A minibinder against photosystem I P700 chlorophyll a apoprotein A2

The surface covered by the binder was a stretch of beta strands, bordered by a short helical segment and the target's N-terminal tail, with hydrophobic side chains lying among charged ones. The target was a bacterial sequence annotated as photosystem I P700 chlorophyll a apoprotein A2, possibly a single domain of it.

Target sequence: MPVPVSEKVTYAADAFFDFDKATLKPEAKSKLDDLASKIAGLNLEVVIAVGHTDSVGSDAYNQKLSLRRSEAVKAYLESKGIEKNRIYTEGKGEKQPVADNKTADGRAKNRRTEIEVVGTRTKK

Starting binder, 93 residues: SVSEQIDVFLERLGGEVRAARDDPDKAQRKLPIYVLRAQVRFRDIVAASRAGRVEPEAAARLRDIVEPLIEVATRYREPEAEDAARELLRGFR

Backbone model:
């Protein structure tokens, strides 16, 4: 009987991208290679990539940046063999903070990409 | 088996859709994802059925999830999710 899997991993945006950029750093590609390897071991349902920013900048700018970042993640995972129609992307901009935007530490926590992998694995 | 995997996917999706009926925050955040998952399951079922790996009844089970999904989308005024789910429903007949 297949065992359901739902794993959510949060990556600091600063580890994945340069300031105001959506180009993946080498460290991001390494982490995404590991994720793609885990996905290959599953019967994949969907991958959900959601980008988030801190509150610095306009809402419209941050929405666009966060979406471009999740789309970069999607494109990379697709290049590793994951079907594009199983990958959902969303940019939430600054609208879903997890920490206090008034502090530098809080803003760093808000600058993140969340990736959820949903599928099953074969029960041994 | 492929059939067992599809059953797990359908049970999981159905449970999530039922939970969203009474949870407006979940519905607002998750309905587009539920529609995507249903669309993906439809393609999986079609492919598996063509390969002889699932029974034709699997499509009816997915349809039984899509109908409540439309109801939830209508209830919480999510027109894009509603339209996508209705389009998927037309794919069953």
């Amino acid at each position: 009987m297949p065992v359901p899997v739902s794993e959510k991993v949060t990556y600091a945006a600063d580890a994945f991208f340069d300031f105001d950029k959506a180009t993946l750093k080498p460290e991001a590609k390494s982490k995404l290679d590991d994720l793609a390897s885990k996905i290959a071991g599953l019967n994949l349902e969907v991958v959900i990539a959601v980008g988030h920013t801190d509150s610095v900048g306009s809402d419209a700018y941050n929405q666009k940046l966060s979406l471009r970042r999740s789309e970069a993640v999607k494109a990379y995972l697709e290049s590793k063999g994951i079907e594009k129609n199983r990958i959902y992307t969303e940019g939430k901009g600054e609208k879903q903070p997890v920490a206090d935007n008034k502090t530098a530490d809080g803003r760093a926590k808000n600058r993140r990409t969340e990736i959820e992998v949903v599928g099953t694995r074969t029960k041994k | 088996s492929v059939s067992e995997q599809i059953d797990v996917f359908l049970e999981r999706l159905g449970g999530e859709v039922r939970a969203a009926r009474d949870d407006p925050d979940k519905a607002q955040r998750k309905l587009p994802i539920y529609v995507l998952r249903a669309q993906v399951r439809f393609r999986d079922i079609v492919a598996a059925s063509r390969a002889g790996r699932v029974e034709p009844e699997a499509a009816a089970r997915l349809r039984d999830i899509v109908e409540p999904l439309i109801e939830v989308a209508t209830r919480y005024r999510e027109p894009e999710a509603e339209d996508a789910a209705r389009e998927l429903l037309r794919g069953f007949r």

All structures and effects on binding described here were computed, and none was measured.

At the start, binder helix 1 lay against target P2, P4 and V118 to T120. Helix 2 covered target V46, I48 and Y88 and formed salt bridges with target E45 and R86. Each design was made by editing the baseline, meaning the best binder up to that point, and was compared with it.

1. R to E at position 29 and L to F at position 36 gave a much higher predicted affinity, and the design became the baseline. On helix 2, binder L36 had rested on target V46 and Y88. The phenylalanine kept those contacts and also reached target N85, R86 and I87. Binder residue 29 only grazed the target before and after, so fuller coverage by the ring was the likelier cause, although the edits were not tested separately.

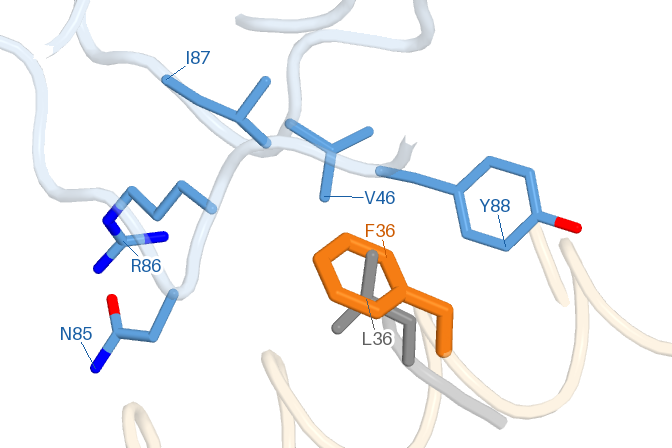
L to F at position 36 beside target V46, N85, R86, I87 and Y88, with the old side chain gray, the new one orange and target residues blue. These views use one predicted model apiece and draw its polar contacts as dashes; the description keeps to bonds found in a majority of the models.

2. With E to R at position 29, L to I at position 69 and R to Q at position 93, computed binding went up, and all three edits were carried forward. The restored arginine lay against target Q96, where the glutamate had only brushed target E90, K92 and Q96. Removing a negative charge near E90 may have helped. Binder positions 69, in helix 3, and 93, at the chain's end, made no lasting target contact, but their contribution could not be excluded.

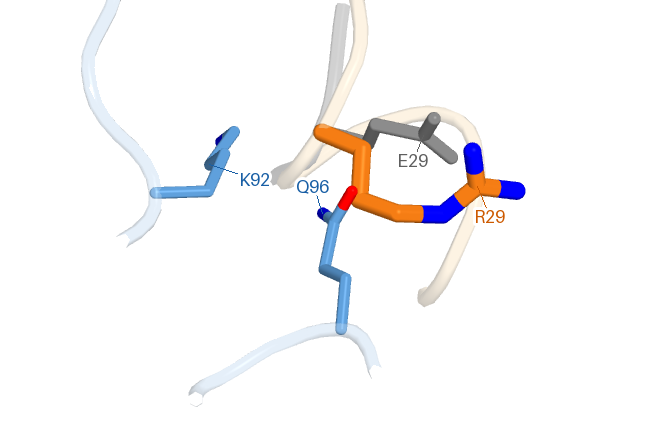
E to R at position 29, with target K92 and Q96.

3. V to W at position 40 was predicted to be damaging, and the valine stayed. From helix 2, it had sat against target V46 and R86, whereas the tryptophan lay on target N85 instead. The indole was probably too bulky for the same space. A new salt bridge between binder K30 and target E116 did not make up the difference.

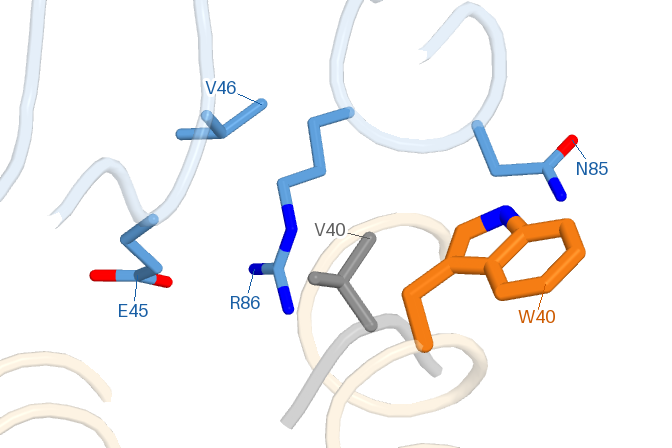
V to W at position 40, with target E45, V46, N85 and R86.

4. After I to E at position 33, predicted affinity decreased and the edit was dropped. Both side chains reached from helix 2 to target I48 and Y88, but the glutamate brought its charge close to target E90 and E116. A hydrophobic patch with acidic neighbors was likely a poor setting for a carboxylate, even though binder K30 again paired with target E116.

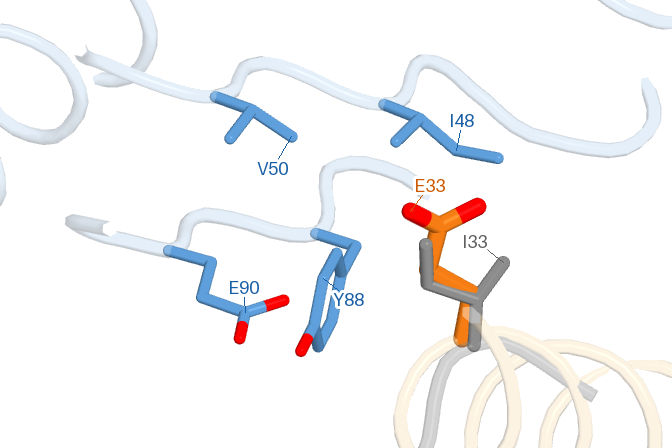
I to E at position 33, with target I48, V50, Y88 and E90.

5. R to W at position 29 together with F to V at position 36 ranked far worse, and neither was kept. Binder W29 still touched target Q96, but binder V36 held only target Y88, giving up V46, R86 and I87. Binder F9 and V40 lost some packing too. The small valine, also a poorer helix former, looked like the main problem, though the tryptophan may have shared the blame.

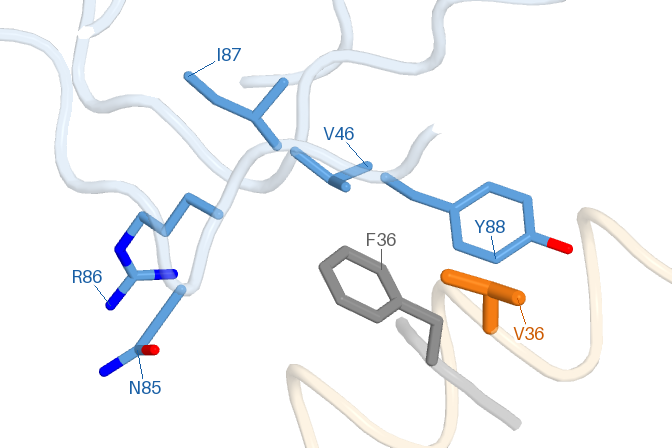
F to V at position 36, with target V46, N85, R86, I87 and Y88.

6. With R to E at position 43 and D to Q at position 44, computed binding went down, leaving the baseline unchanged. In this part of helix 2, binder R43 had leaned on target N85, and binder D44 had formed a salt bridge with target R86. The new glutamate found no stable partner and the glutamine hardly reached R86. Losing the charge pair plausibly contributed, despite a salt bridge gained between binder R12 and target E45.

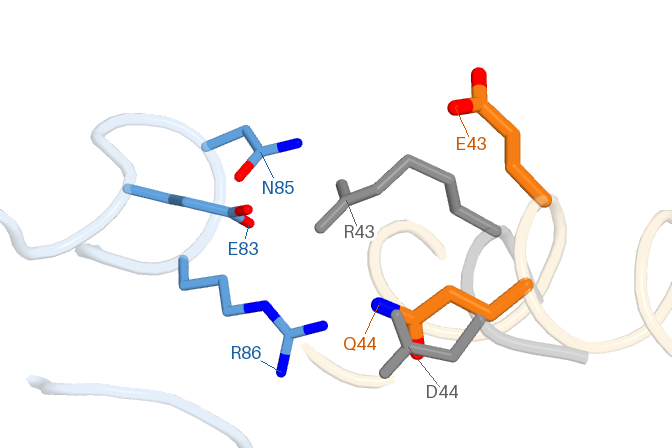
R to E at position 43 and D to Q at position 44, with target E83, N85 and R86.

7. R to H at position 12 and I to L at position 33 lowered predicted affinity and were discarded. From helix 1, binder R12 had lain against target P4 and hydrogen bonded to the backbone of target V5, while the shorter histidine made no persistent contact. Binder L33 still covered target I48 and Y88. That pointed toward the lost arginine, without ruling out an effect of leucine's different branching.

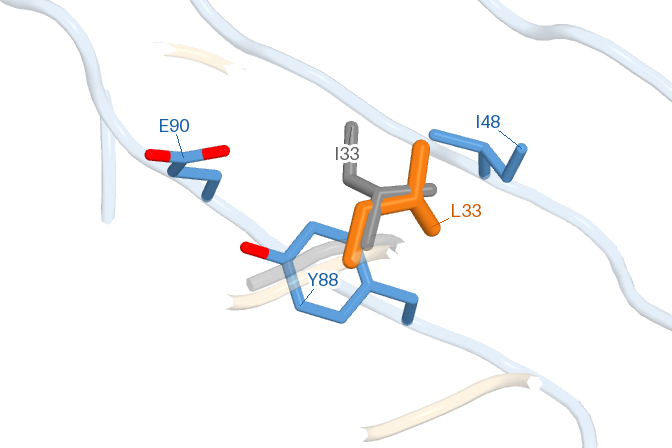
I to L at position 33, with target I48, Y88 and E90.

8. G to L at position 91 was predicted to be advantageous and entered the baseline. Neither residue at this helix 4 site had a lasting target contact, so direct contacts did not explain the gain. Leucine favors helices more than glycine does and may have steadied the fold. On helix 1, binder Q5 moved from target N43 to a hydrogen bond with T120, binder V8 shifted from target P4 to P2, and binder F9 lost target G119.

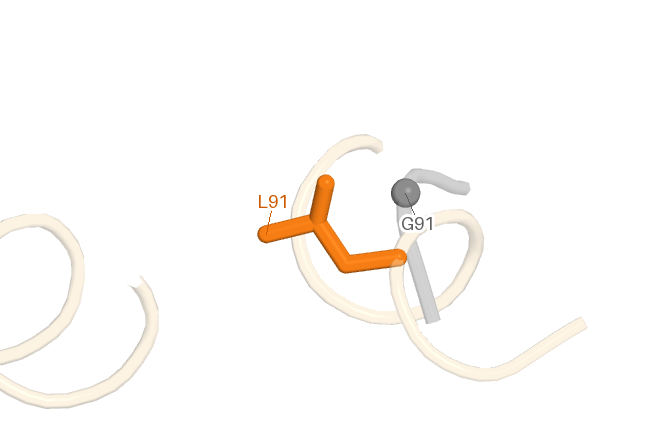
G to L at position 91, with no target residue near enough to be drawn.

9. I to L at position 6, F to R at position 36 and R to L at position 41 sent computed binding sharply down, so the baseline stood. Binder position 6 stayed outside the interface. Binder R36 retained only target Y88 from the patch the ring had covered, and binder L41 scarcely reached target E45. Lost aromatic packing was the likeliest cause, as in design 5, though the edits were not separated.

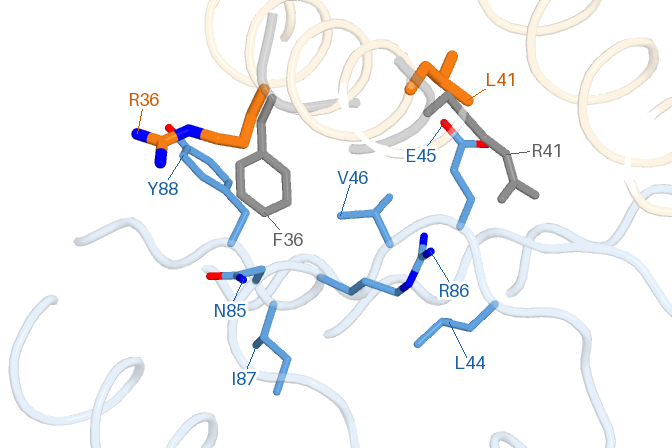
F to R at position 36 and R to L at position 41, with target E45, V46, R86, I87 and Y88.

10. V to F at position 8 ranked worse and was not retained. The larger helix 1 side chain met target P2, just as the valine had, and gained no new partner. Meanwhile binder Q5 left target T120 for N43, losing its hydrogen bond, and binder R12 came away from target P4. The extra bulk seemed to disturb its neighbors along the helix.

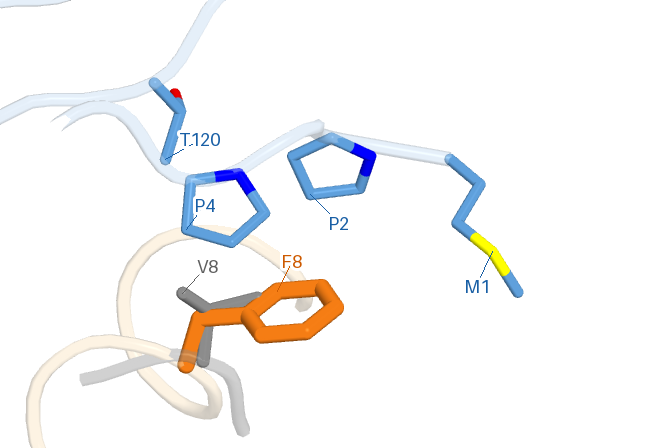
V to F at position 8, with target M1, P2, P4 and T120.

11. For R to F at position 12 combined with R to E at position 43, predicted affinity was lower, and both edits were dropped. Binder F12 settled against target S6 and V118, but its ring could not replace the arginine's hydrogen bonds to the backbone of target V5 and G119. Binder Q5 also lost target T120. Since binder E43 hydrogen bonded to target N85, the losses along helix 1 offered the more plausible explanation.

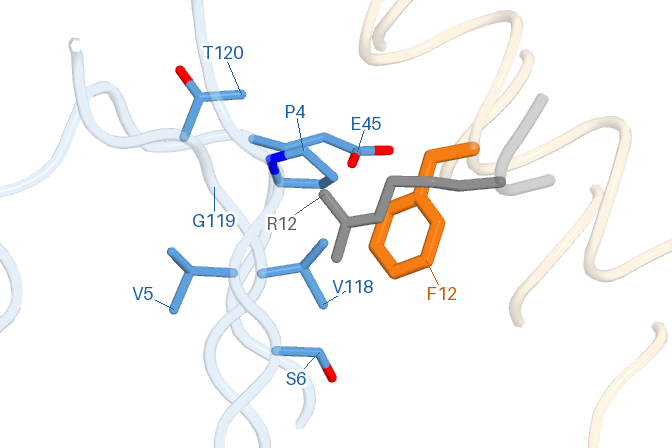
R to F at position 12, with target P4, V5, S6, V118 and G119.

12. R to P at position 12, R to P at position 29 and R to Y at position 41 were together predicted to be severely damaging, and none was kept. Binder P12 lost the arginine's contacts, and binder P29 only skimmed the target around Q96. Binder Y41 did hydrogen bond to target E45. Proline lacks the backbone NH used in helical hydrogen bonds, so distortion of either interface helix may have added to the cost.

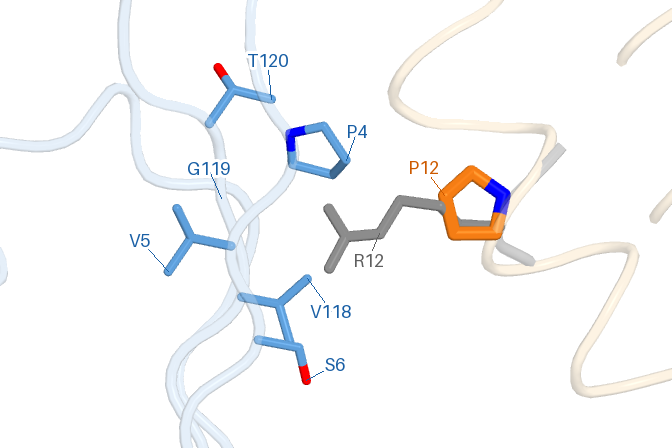
R to P at position 12, with target P4, V5, S6, V118 and G119.

13. P to F at position 32 ranked far worse, so the proline remained. It had sat in helix 2, just within reach of target Y88. The edited binder could not be placed reliably on the target, leaving no new contacts to interpret. A large ring may have crowded the interface or changed the local shape of the helix, but both ideas were conjecture.

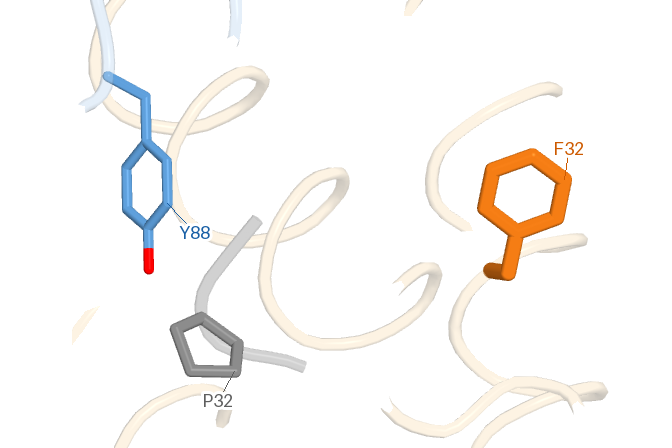
P to F at position 32 near target Y88, with the variant laid onto the baseline's pose.

14. With R to K at position 12, R to W at position 29 and F to I at position 36, predicted affinity decreased greatly and the baseline held. The modelled binding arrangement was too uncertain to show which contacts survived. The design removed both the arginine that bonded to target V5 and G119 and the ring that covered target V46 and Y88. It resembled design 5, but no single edit could be blamed.

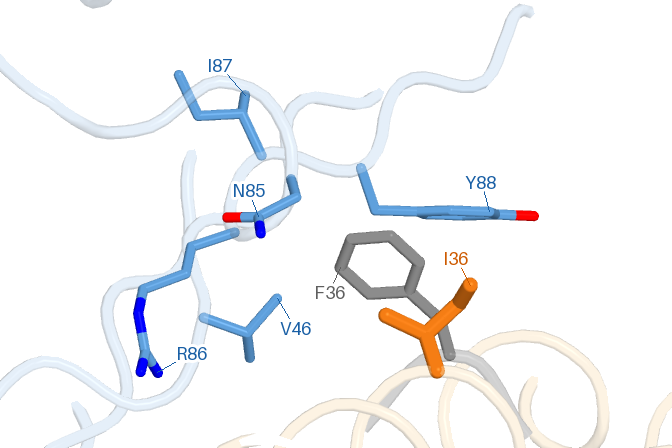
F to I at position 36, with target V46, N85, R86, I87 and Y88.

15. E to I at position 4 and R to E at position 41 were predicted to be tolerated, ranking about level with the baseline, which was retained. Binder I4 kept target P2 but lost M1. Binder E41 still lay against target E45 despite their like charges, whereas the arginine had been near the positive target R86. One repulsion may have replaced another, or the two edits may have offset each other.

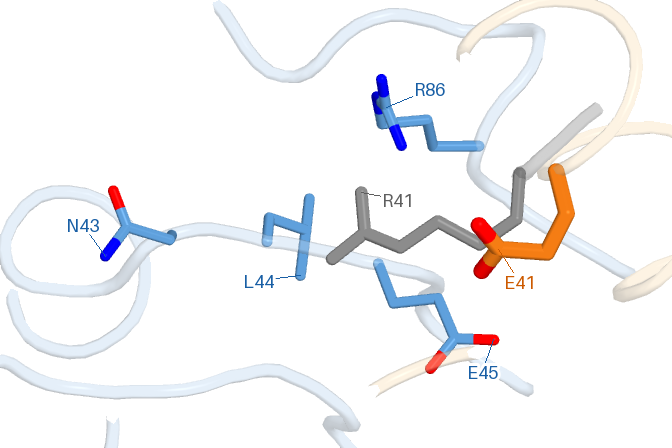
R to E at position 41, with target N43, L44, E45 and R86.

16. After Q to R at position 5, computed binding went down and the glutamine was kept. On helix 1, it had touched target P2 and hydrogen bonded to target T120. The arginine kept P2 but lay against target N43, without that bond. Its longer, charged side chain apparently suited the site less well, and a salt bridge gained between binder R41 and target E45 did not compensate.

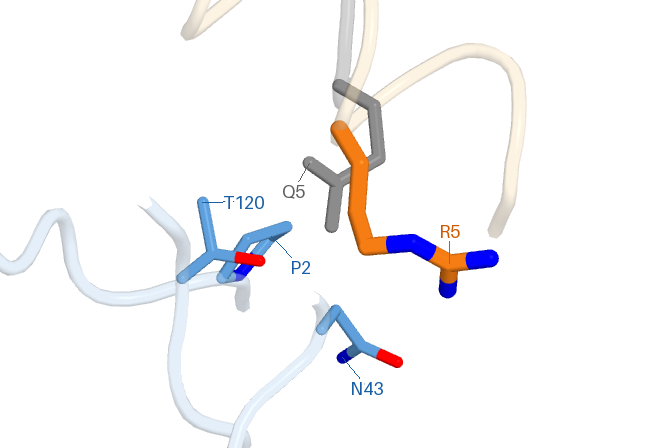
Q to R at position 5, with target P2, N43 and T120.

17. Q to A at position 5 gave a lower predicted affinity and was set aside. The alanine made only glancing contact with target P2, N43 and T120, although binder V8 and F9 picked up packing on T120. With both a longer and a shorter replacement ranking worse, glutamine's reach and hydrogen bonding amide appeared to be what fitted here.

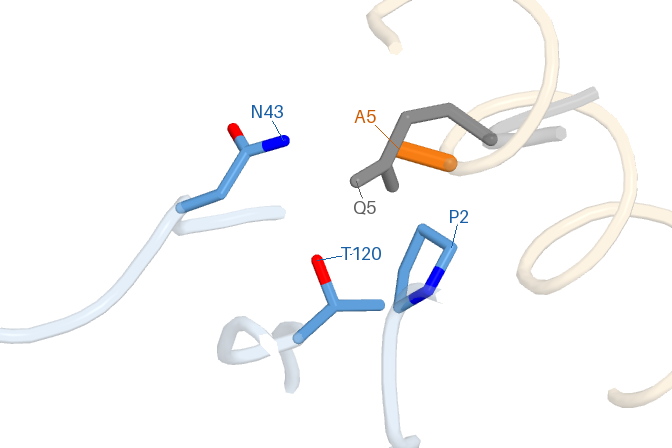
Q to A at position 5, with target P2, N43 and T120.

The best binder overall was design 8, which ranked far better than the start and had a confidently predicted interface. It carried L to F at position 36, L to I at position 69, G to L at position 91 and R to Q at position 93, with position 29 back at its original arginine.

Final sequence: SVSEQIDVFLERLGGEVRAARDDPDKAQRKLPIYVFRAQVRFRDIVAASRAGRVEPEAAARLRDIVEPIIEVATRYREPEAEDAARELLRLFQ

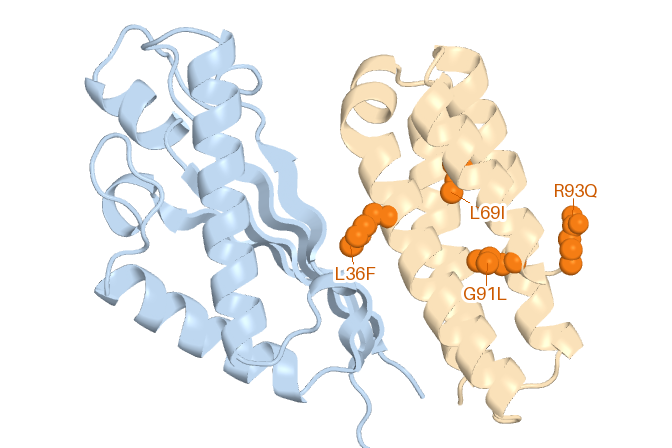
The whole final complex, with the target pale blue, the binder pale orange and the side chains that differ from the start as orange spheres.

For this target, the predictions favored a hydrophobic center on binder helix 2. That meant an aromatic F36 spread over target V46, R86, I87 and Y88, a nonpolar I33 on target I48 and Y88, and a compact V40 against target V46 and R86. Around it, binder R37 and D44 paired with the opposite charges of target E45 and R86, though R37 was never varied. On helix 1, the predictions favored a small V8 and hydrogen bonding side chains, with binder Q5 reaching target T120 and binder R12 reaching the target backbone. The evidence for F36, R12 and D44 came only from combined edits. Binder positions 4 and 41 appeared more permissive, and leucine was favored over glycine at position 91, away from the interface.

The predictions argued against extra bulk at binder positions 8, 32 and 40, a negative charge at 33, and arginine or alanine at 5. Designs that removed the ring at 36, the arginine at 12 or the acid at 44, or that added prolines to the interface helices, also had lower predicted affinity.